# Nanobody substitutions against a bacterial thioesterase domain-containing protein

Target, a bacterial thioesterase domain-containing protein: MLSTEQMNAHTRNTLVGHLGIDFTVSEDGYVEATMPVDERTIQSYGYLHGGATIALAETVAGVGTFSIALPDKSCVGMQISASHISSARTGETVVAKGQIIHRGKSTHVWDVNVYAVDDNRLISTIRVTNAIVKNRNPSIFAE

Starting nanobody, numbered sequentially along the chain: DVQLVESGGGLVQPGGSLRLSCAASESISPHSFMAWYRQGPGEQRELVAVIFGNGKTIYADSVKGRFTISRDNAKNMVYLLMSNLRPEDTAVYYCNRDANSPWGQGTQVTVSS

Predicted starting complex, target first:
Amino acid sequence: MLSTEQMNAHTRNTLVGHLGIDFTVSEDGYVEATMPVDERTIQSYGYLHGGATIALAETVAGVGTFSIALPDKSCVGMQISASHISSARTGETVVAKGQIIHRGKSTHVWDVNVYAVDDNRLISTIRVTNAIVKNRNPSIFAE
Amino acid sequence: DVQLVESGGGLVQPGGSLRLSCAASESISPHSFMAWYRQGPGEQRELVAVIFGNGKTIYADSVKGRFTISRDNAKNMVYLLMSNLRPEDTAVYYCNRDANSPWGQGTQVTVSS
């Protein structure tokens, strides 16, 4: 399993780092990460962009699958389905809680729920499916 | 569901200190984030402090430098050490971890001379 320190170090100079995503929990089948609501992640009216929330969820699930699949396998994103329940405003922080719900040979399925820490409300509920790829030279993280 | 129970509130004078406790009814992931919130009379509930699984903390500007959040994973406890208390800190204090967890009754902190 990758530590949160390893996850953060490996994503610093990627889209993940540009969005300010910070991994805070790394367990087998469970990953948490935070993301700020600021100029990097907002839409034009100052609310958290739904696409940034999806990128957070894909990141959490992707890193979670990759960490399980090391060293012999890697993963690629297959499908994401998202329901955006509430908005978050500039100045808030959101946290994604990713839990694996299916651990197959060829696929992993994750539930990723995103909360605003400021008042503990549900922002989005997201299902992510990852395909597990064999016999590749893995990057440290897949999409 | 895990039940969260707040305790440690009371009446203190300005400049005083209190330590609030948050006990979980059963074991939860020692790495999950936990947070303290507060609600003053006629006010909305506001975030006070958060502690994440890796020990990262976030504090409201109004309490930064005066309050310290900590956790004892072996005991399933989260604490809020409040120092240099001010009348503006008077509120009911709650702990919670996500939108699906019910709010507890909270613990009253009253700061008055």

All structures and binding outcomes here are computed predictions, untested by experiment.

## K56R

What happens when arginine replaces this CDR2 lysine? The mutant ranks better and becomes the parent, the design against which further changes are judged. The starting nanobody has no reliable placement on the target, whereas R56 forms a salt bridge with target D22 and a hydrogen bond to target T34. Both side chains are positive, so arginine's reach and hydrogen-bonding geometry probably make the difference.

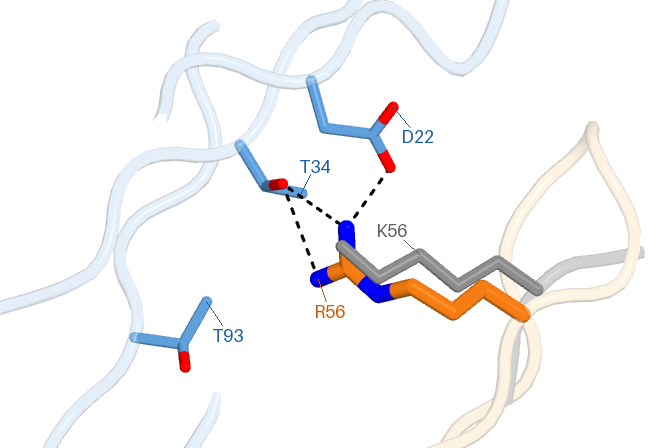
K56R near target D22, T34 and T93, with the old side chain gray, the new one orange and target residues blue. Here and below, any dashes link polar atoms that lie close in one sampled model; some don't hold up in repeat predictions, and the text doesn't count them.

## S29G

Can CDR1 do without this serine side chain? S29G is predicted to diminish binding sharply. S29 donates a hydrogen bond to target E27, and with glycine the complex has no dependable model. Losing the hydroxyl, loosening the loop, or both could be responsible.

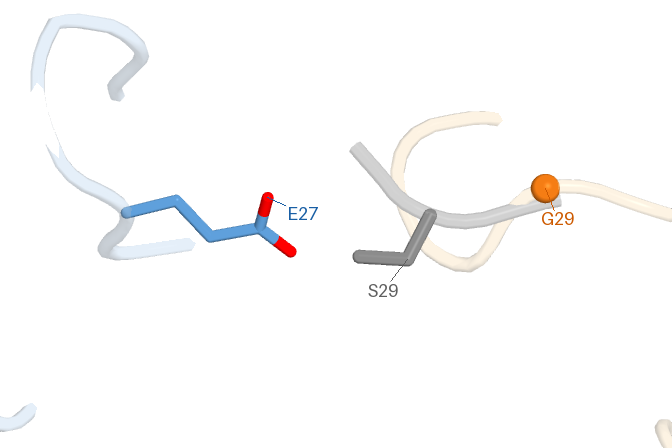
S29G beside target E27.

## F33V and G53D

How does valine in CDR1 fare together with aspartate in CDR2? The pair ranks far worse. In the parent, F33 rests against target K97 and V117 while G53 grazes target T24 and V25; the mutant cannot be placed with confidence. Valine may cover too little surface, or aspartate may crowd the target strand, but the effects cannot be separated.

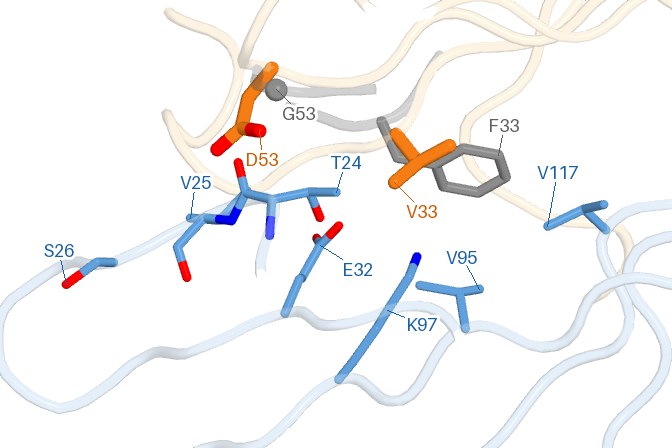
F33V and G53D overlaid on the parent's pose, near target T24, V25, K97 and V117.

## P30A

Does the proline ring in CDR1 matter? The ranking is essentially unchanged, and the parent keeps P30. Proline only brushes target V25, E27 and Y30, and alanine makes no consistent contact, suggesting a peripheral position.

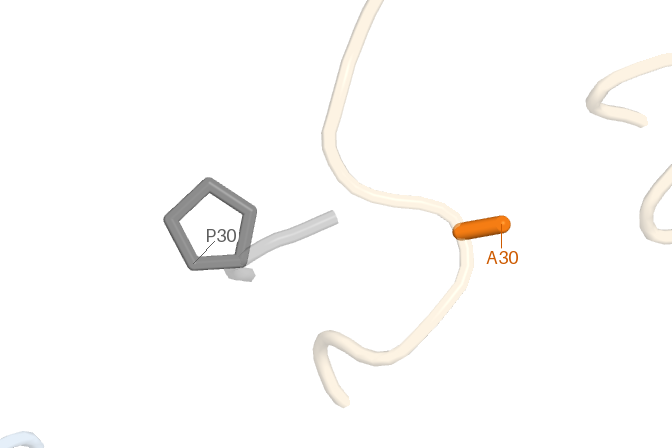
P30A with the parent overlaid on the mutant's pose and no target residue close enough to draw.

## N54L

What if this CDR2 asparagine becomes a leucine of similar size? Predicted binding is greatly diminished. N54 lies against target T24, with a hydrogen bond joining their backbones, and the mutant has no convincing binding mode. Leucine retains those backbone atoms, so the loop's shape or its polar surroundings may depend on asparagine.

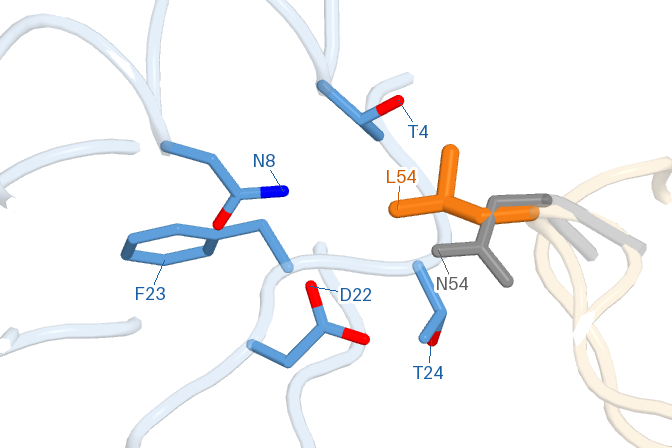
N54L overlaid on the parent's pose, near target T4, N8, D22, F23 and T24.

## R56Y

How does tyrosine compare with arginine in CDR2? It ranks much worse. The salt bridge to target D22 and hydrogen bond to target T34 give way to an uncertain placement. A bulky, rigid phenol may be unable to present its donor where D22 can use it.

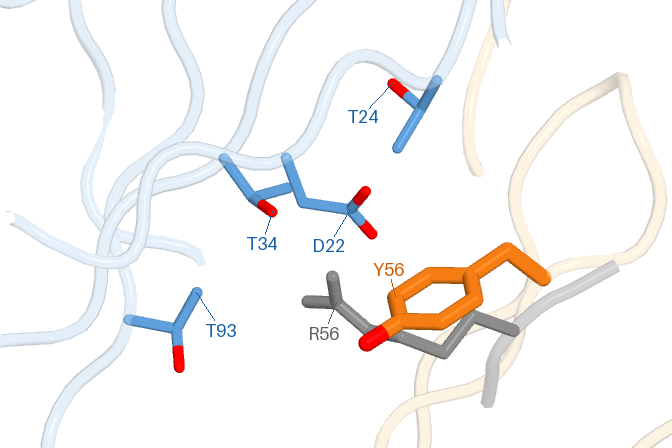
R56Y near target D22, T24, T34 and T93.

## F33H

Can histidine stand in for the CDR1 phenylalanine? This substitution is predicted to diminish binding severely, leaving no trustworthy pose. F33 leans on target K97 and V117, and a smaller, more polar ring is probably a poor match for valine and the hydrocarbon stem of lysine.

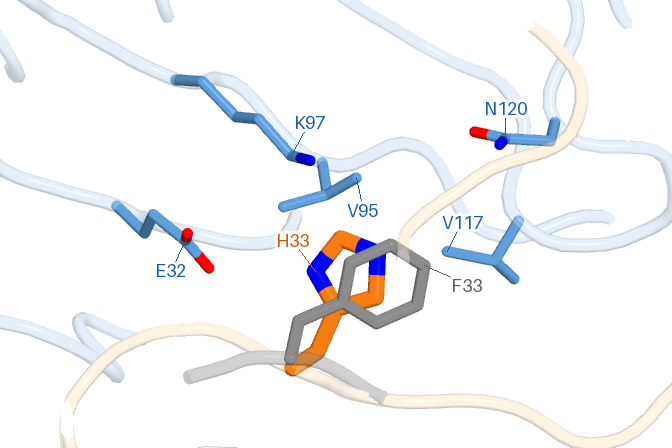
F33H overlaid on the parent's pose, near target E32, V95, K97, V117 and N120.

## R97G

What follows from removing this long CDR3 side chain? The mutant ranks about level with the parent, which keeps R97. The hydrogen bond to target K97 comes from the nanobody's backbone, so glycine makes it too, which likely explains the tolerance. Nanobody H31 also gains contact with target E27.

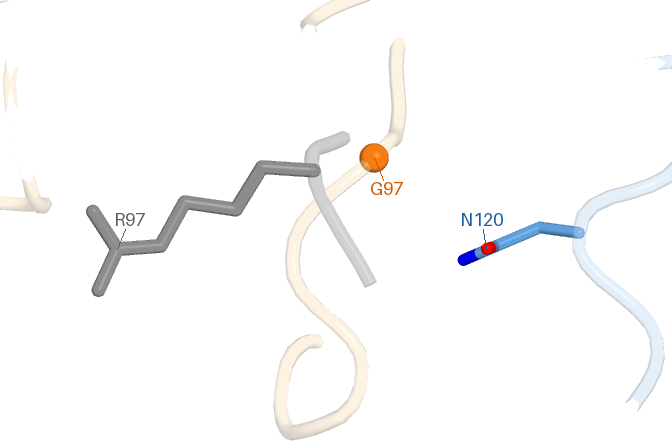
R97G near target N120.

## F33Y

What does adding a hydroxyl to the CDR1 ring do? F33Y is predicted to boost binding and is carried forward. Tyrosine preserves the packing on target K97 and V117, extends it to target V95, and hydrogen-bonds to target N120 and, through its backbone, target E32. Nanobody A99 also meets target L122. Unlike histidine, tyrosine adds polarity while keeping the six-membered ring, which seems to suit this partly hydrophobic patch.

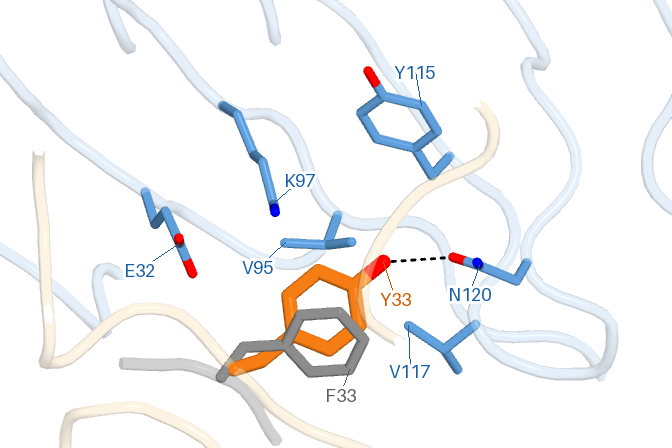
F33Y near target E32, V95, K97, V117 and N120.

## H31R and N100S

What comes of pairing arginine in CDR1 with serine in CDR3? The mutant ranks better, and both substitutions enter the parent. H31 touches target V25 and hydrogen-bonds to target E27; R31 instead forms a salt bridge with E27 and packs against it and target Y30. N100's hydrogen bond to target Y115 is replaced by S100 resting on target N120.

The nanobody also shifts. Its Y33, Y37 and N54 gain hydrogen bonds to the target backbone at V117, D118 and F23, respectively. Meanwhile S29 loses its bond to target E27, and S32 and Y33 lose theirs to target E32. The charge pairing and new backbone bonds plausibly outweigh these losses, though neither substitution can be credited alone.

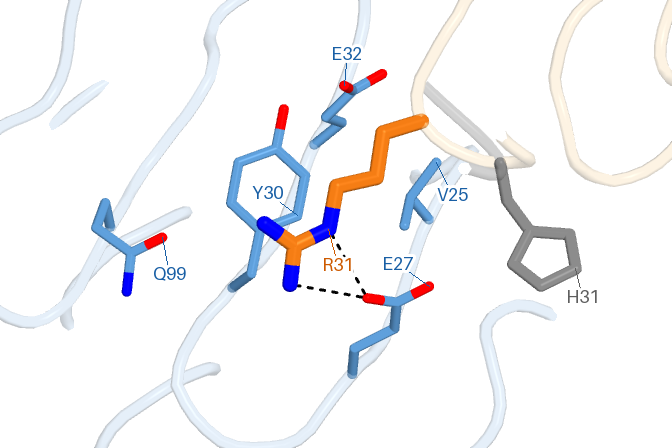
H31R near target V25, E27, Y30, E32 and Q99.

## F52R

Can arginine take over from phenylalanine in CDR2? A steep fall in ranking puts this mutant far worse off than the parent. F52 spans target T24, T34 and V117, while the arginine version finds no reliable pose. A flexible, charged chain probably cannot reproduce the ring's fit against these methyl-bearing residues.

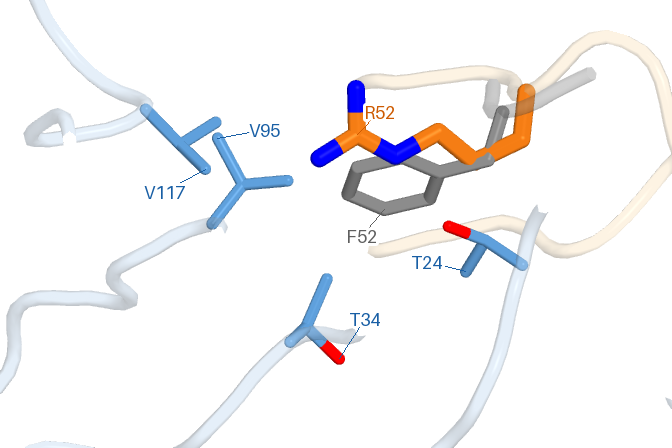
F52R overlaid on the parent's pose, near target T24, T34, V95 and V117.

## F52Y

And tyrosine at the same position? It too is predicted to diminish binding substantially. Y52 still contacts target T24 and T34 but loses V117 as the nanobody moves. Nanobody Y33 and Y37 lose their bonds to the target backbone, and R31 leaves target Y30. New hydrogen bonds from S32 to target E32 and K97, plus Y33 packing on target V95, evidently do not compensate. The site may have no room for a hydroxyl.

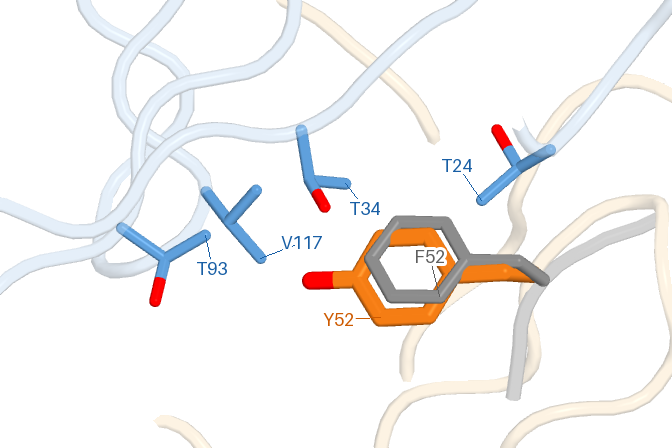
F52Y near target T24, T34, T93 and V117.

## N54L with R31, Y33 and S100

How does leucine at 54 behave in the current parent? Again it ranks far worse, with no credible placement. N54 now hydrogen-bonds to target T4 and the backbone of target F23, besides its packing and backbone pairing with target T24. Leucine's side chain cannot form hydrogen bonds, which supports a need for a polar group here.

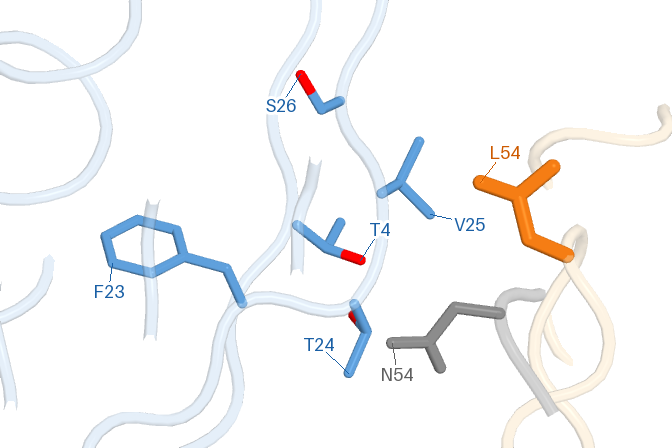
N54L near target T4, F23, T24, V25 and S26.

## R31Q and V50I

What is the effect of glutamine in CDR1 combined with isoleucine in CDR2? Together they are predicted to diminish binding. Q31 has only a backbone hydrogen bond to target E27, replacing arginine's salt bridge and packing, while I50 touches target V117 as valine does.

The pose changes: nanobody Y33 moves from target V117 to V95 and K97, Y37 loses its bond to target D118, and S29 regains target E27. The missing charge or the extra bulk at 50 could each drive this rearrangement.

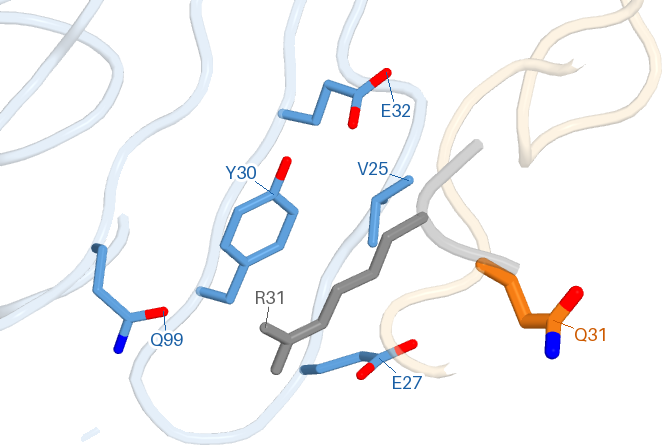
R31Q near target V25, E27, Y30, E32 and Q99.

## R56H

How does histidine fare at this CDR2 position? The mutant ranks better and becomes the parent. R56 packs against target D22, forms a salt bridge with it and hydrogen-bonds to target T34; H56 simply hydrogen-bonds to D22. These contacts do not explain the gain. Given the results with lysine and tyrosine, a well-placed donor may matter more than charge.

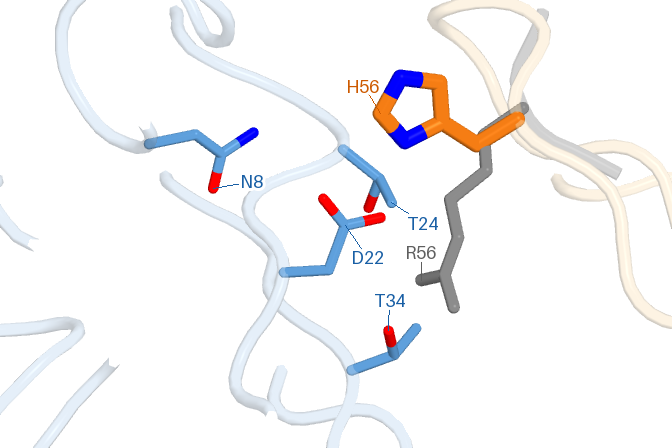
R56H near target N8, D22, T24 and T34.

## F52T

Would a small, branched side chain serve in place of the CDR2 ring? Threonine is predicted to diminish binding markedly, and the nanobody's position becomes uncertain. It is probably too short to bridge target T24, T34 and V117 as F52 does.

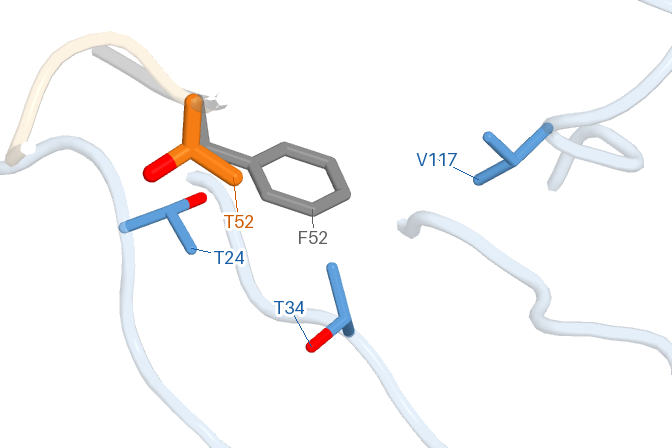
F52T overlaid on the parent's pose, near target T24, T34 and V117.

## Y33W and V50Y

What happens when these CDR1 and CDR2 residues both grow? The double mutant ranks much worse and yields no dependable pose. Y33 and V50 both pack on target V117, and Y33 also hydrogen-bonds to its backbone. Larger rings may overcrowd this spot, and tryptophan lacks the hydroxyl, but either substitution could be at fault.

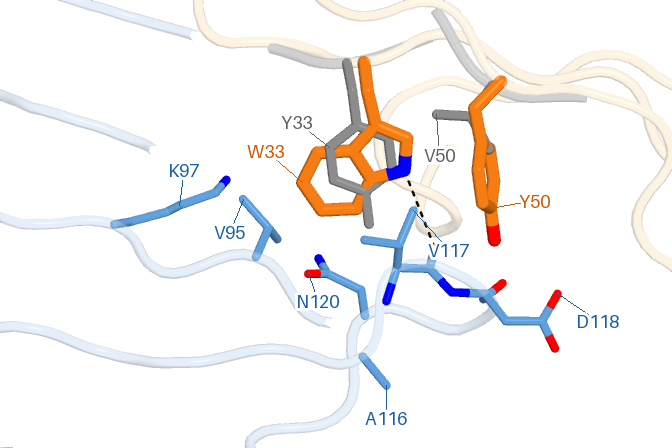
Y33W and V50Y near target V95, K97, V117, D118 and N120.

## The resulting nanobody

The best design carries H31R, F33Y, K56H and N100S. It ranks far better than the start and has a confidently predicted interface.

Final sequence: DVQLVESGGGLVQPGGSLRLSCAASESISPRSYMAWYRQGPGEQRELVAVIFGNGHTIYADSVKGRFTISRDNAKNMVYLLMSNLRPEDTAVYYCNRDASSPWGQGTQVTVSS

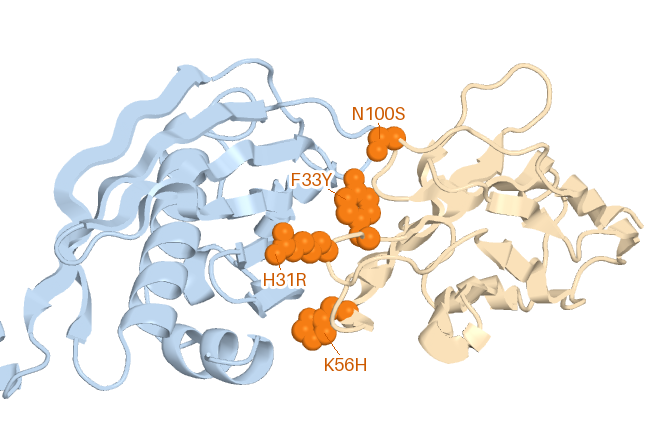
The final complex, with the target pale blue, the nanobody pale orange and side chains that differ from the start as orange spheres.

## What this target wants

The predictions favor close hydrophobic packing around target V117, supplied by nanobody Y33, V50 and F52. Position 52 prefers phenylalanine, which also covers target T24 and T34. Position 33 prefers tyrosine, whose hydroxyl can reach the target backbone.

Around this center they favor polar partners: asparagine at 54 for target T4, F23 and T24, and histidine, or less favorably arginine, at 56 for target D22. Arginine at 31 pairs with target E27, though its benefit is seen only alongside S100. Untested nanobody positions complete the interface, with Y37 and L47 at target D118, I58 at T93, D98 in a salt bridge with K97, and A99 at D119 and N120.

The models argue against arginine, tyrosine or threonine at 52, histidine at 33, leucine at 54, lysine or tyrosine at 56, glycine at 29, and enlarging 33 and 50 together.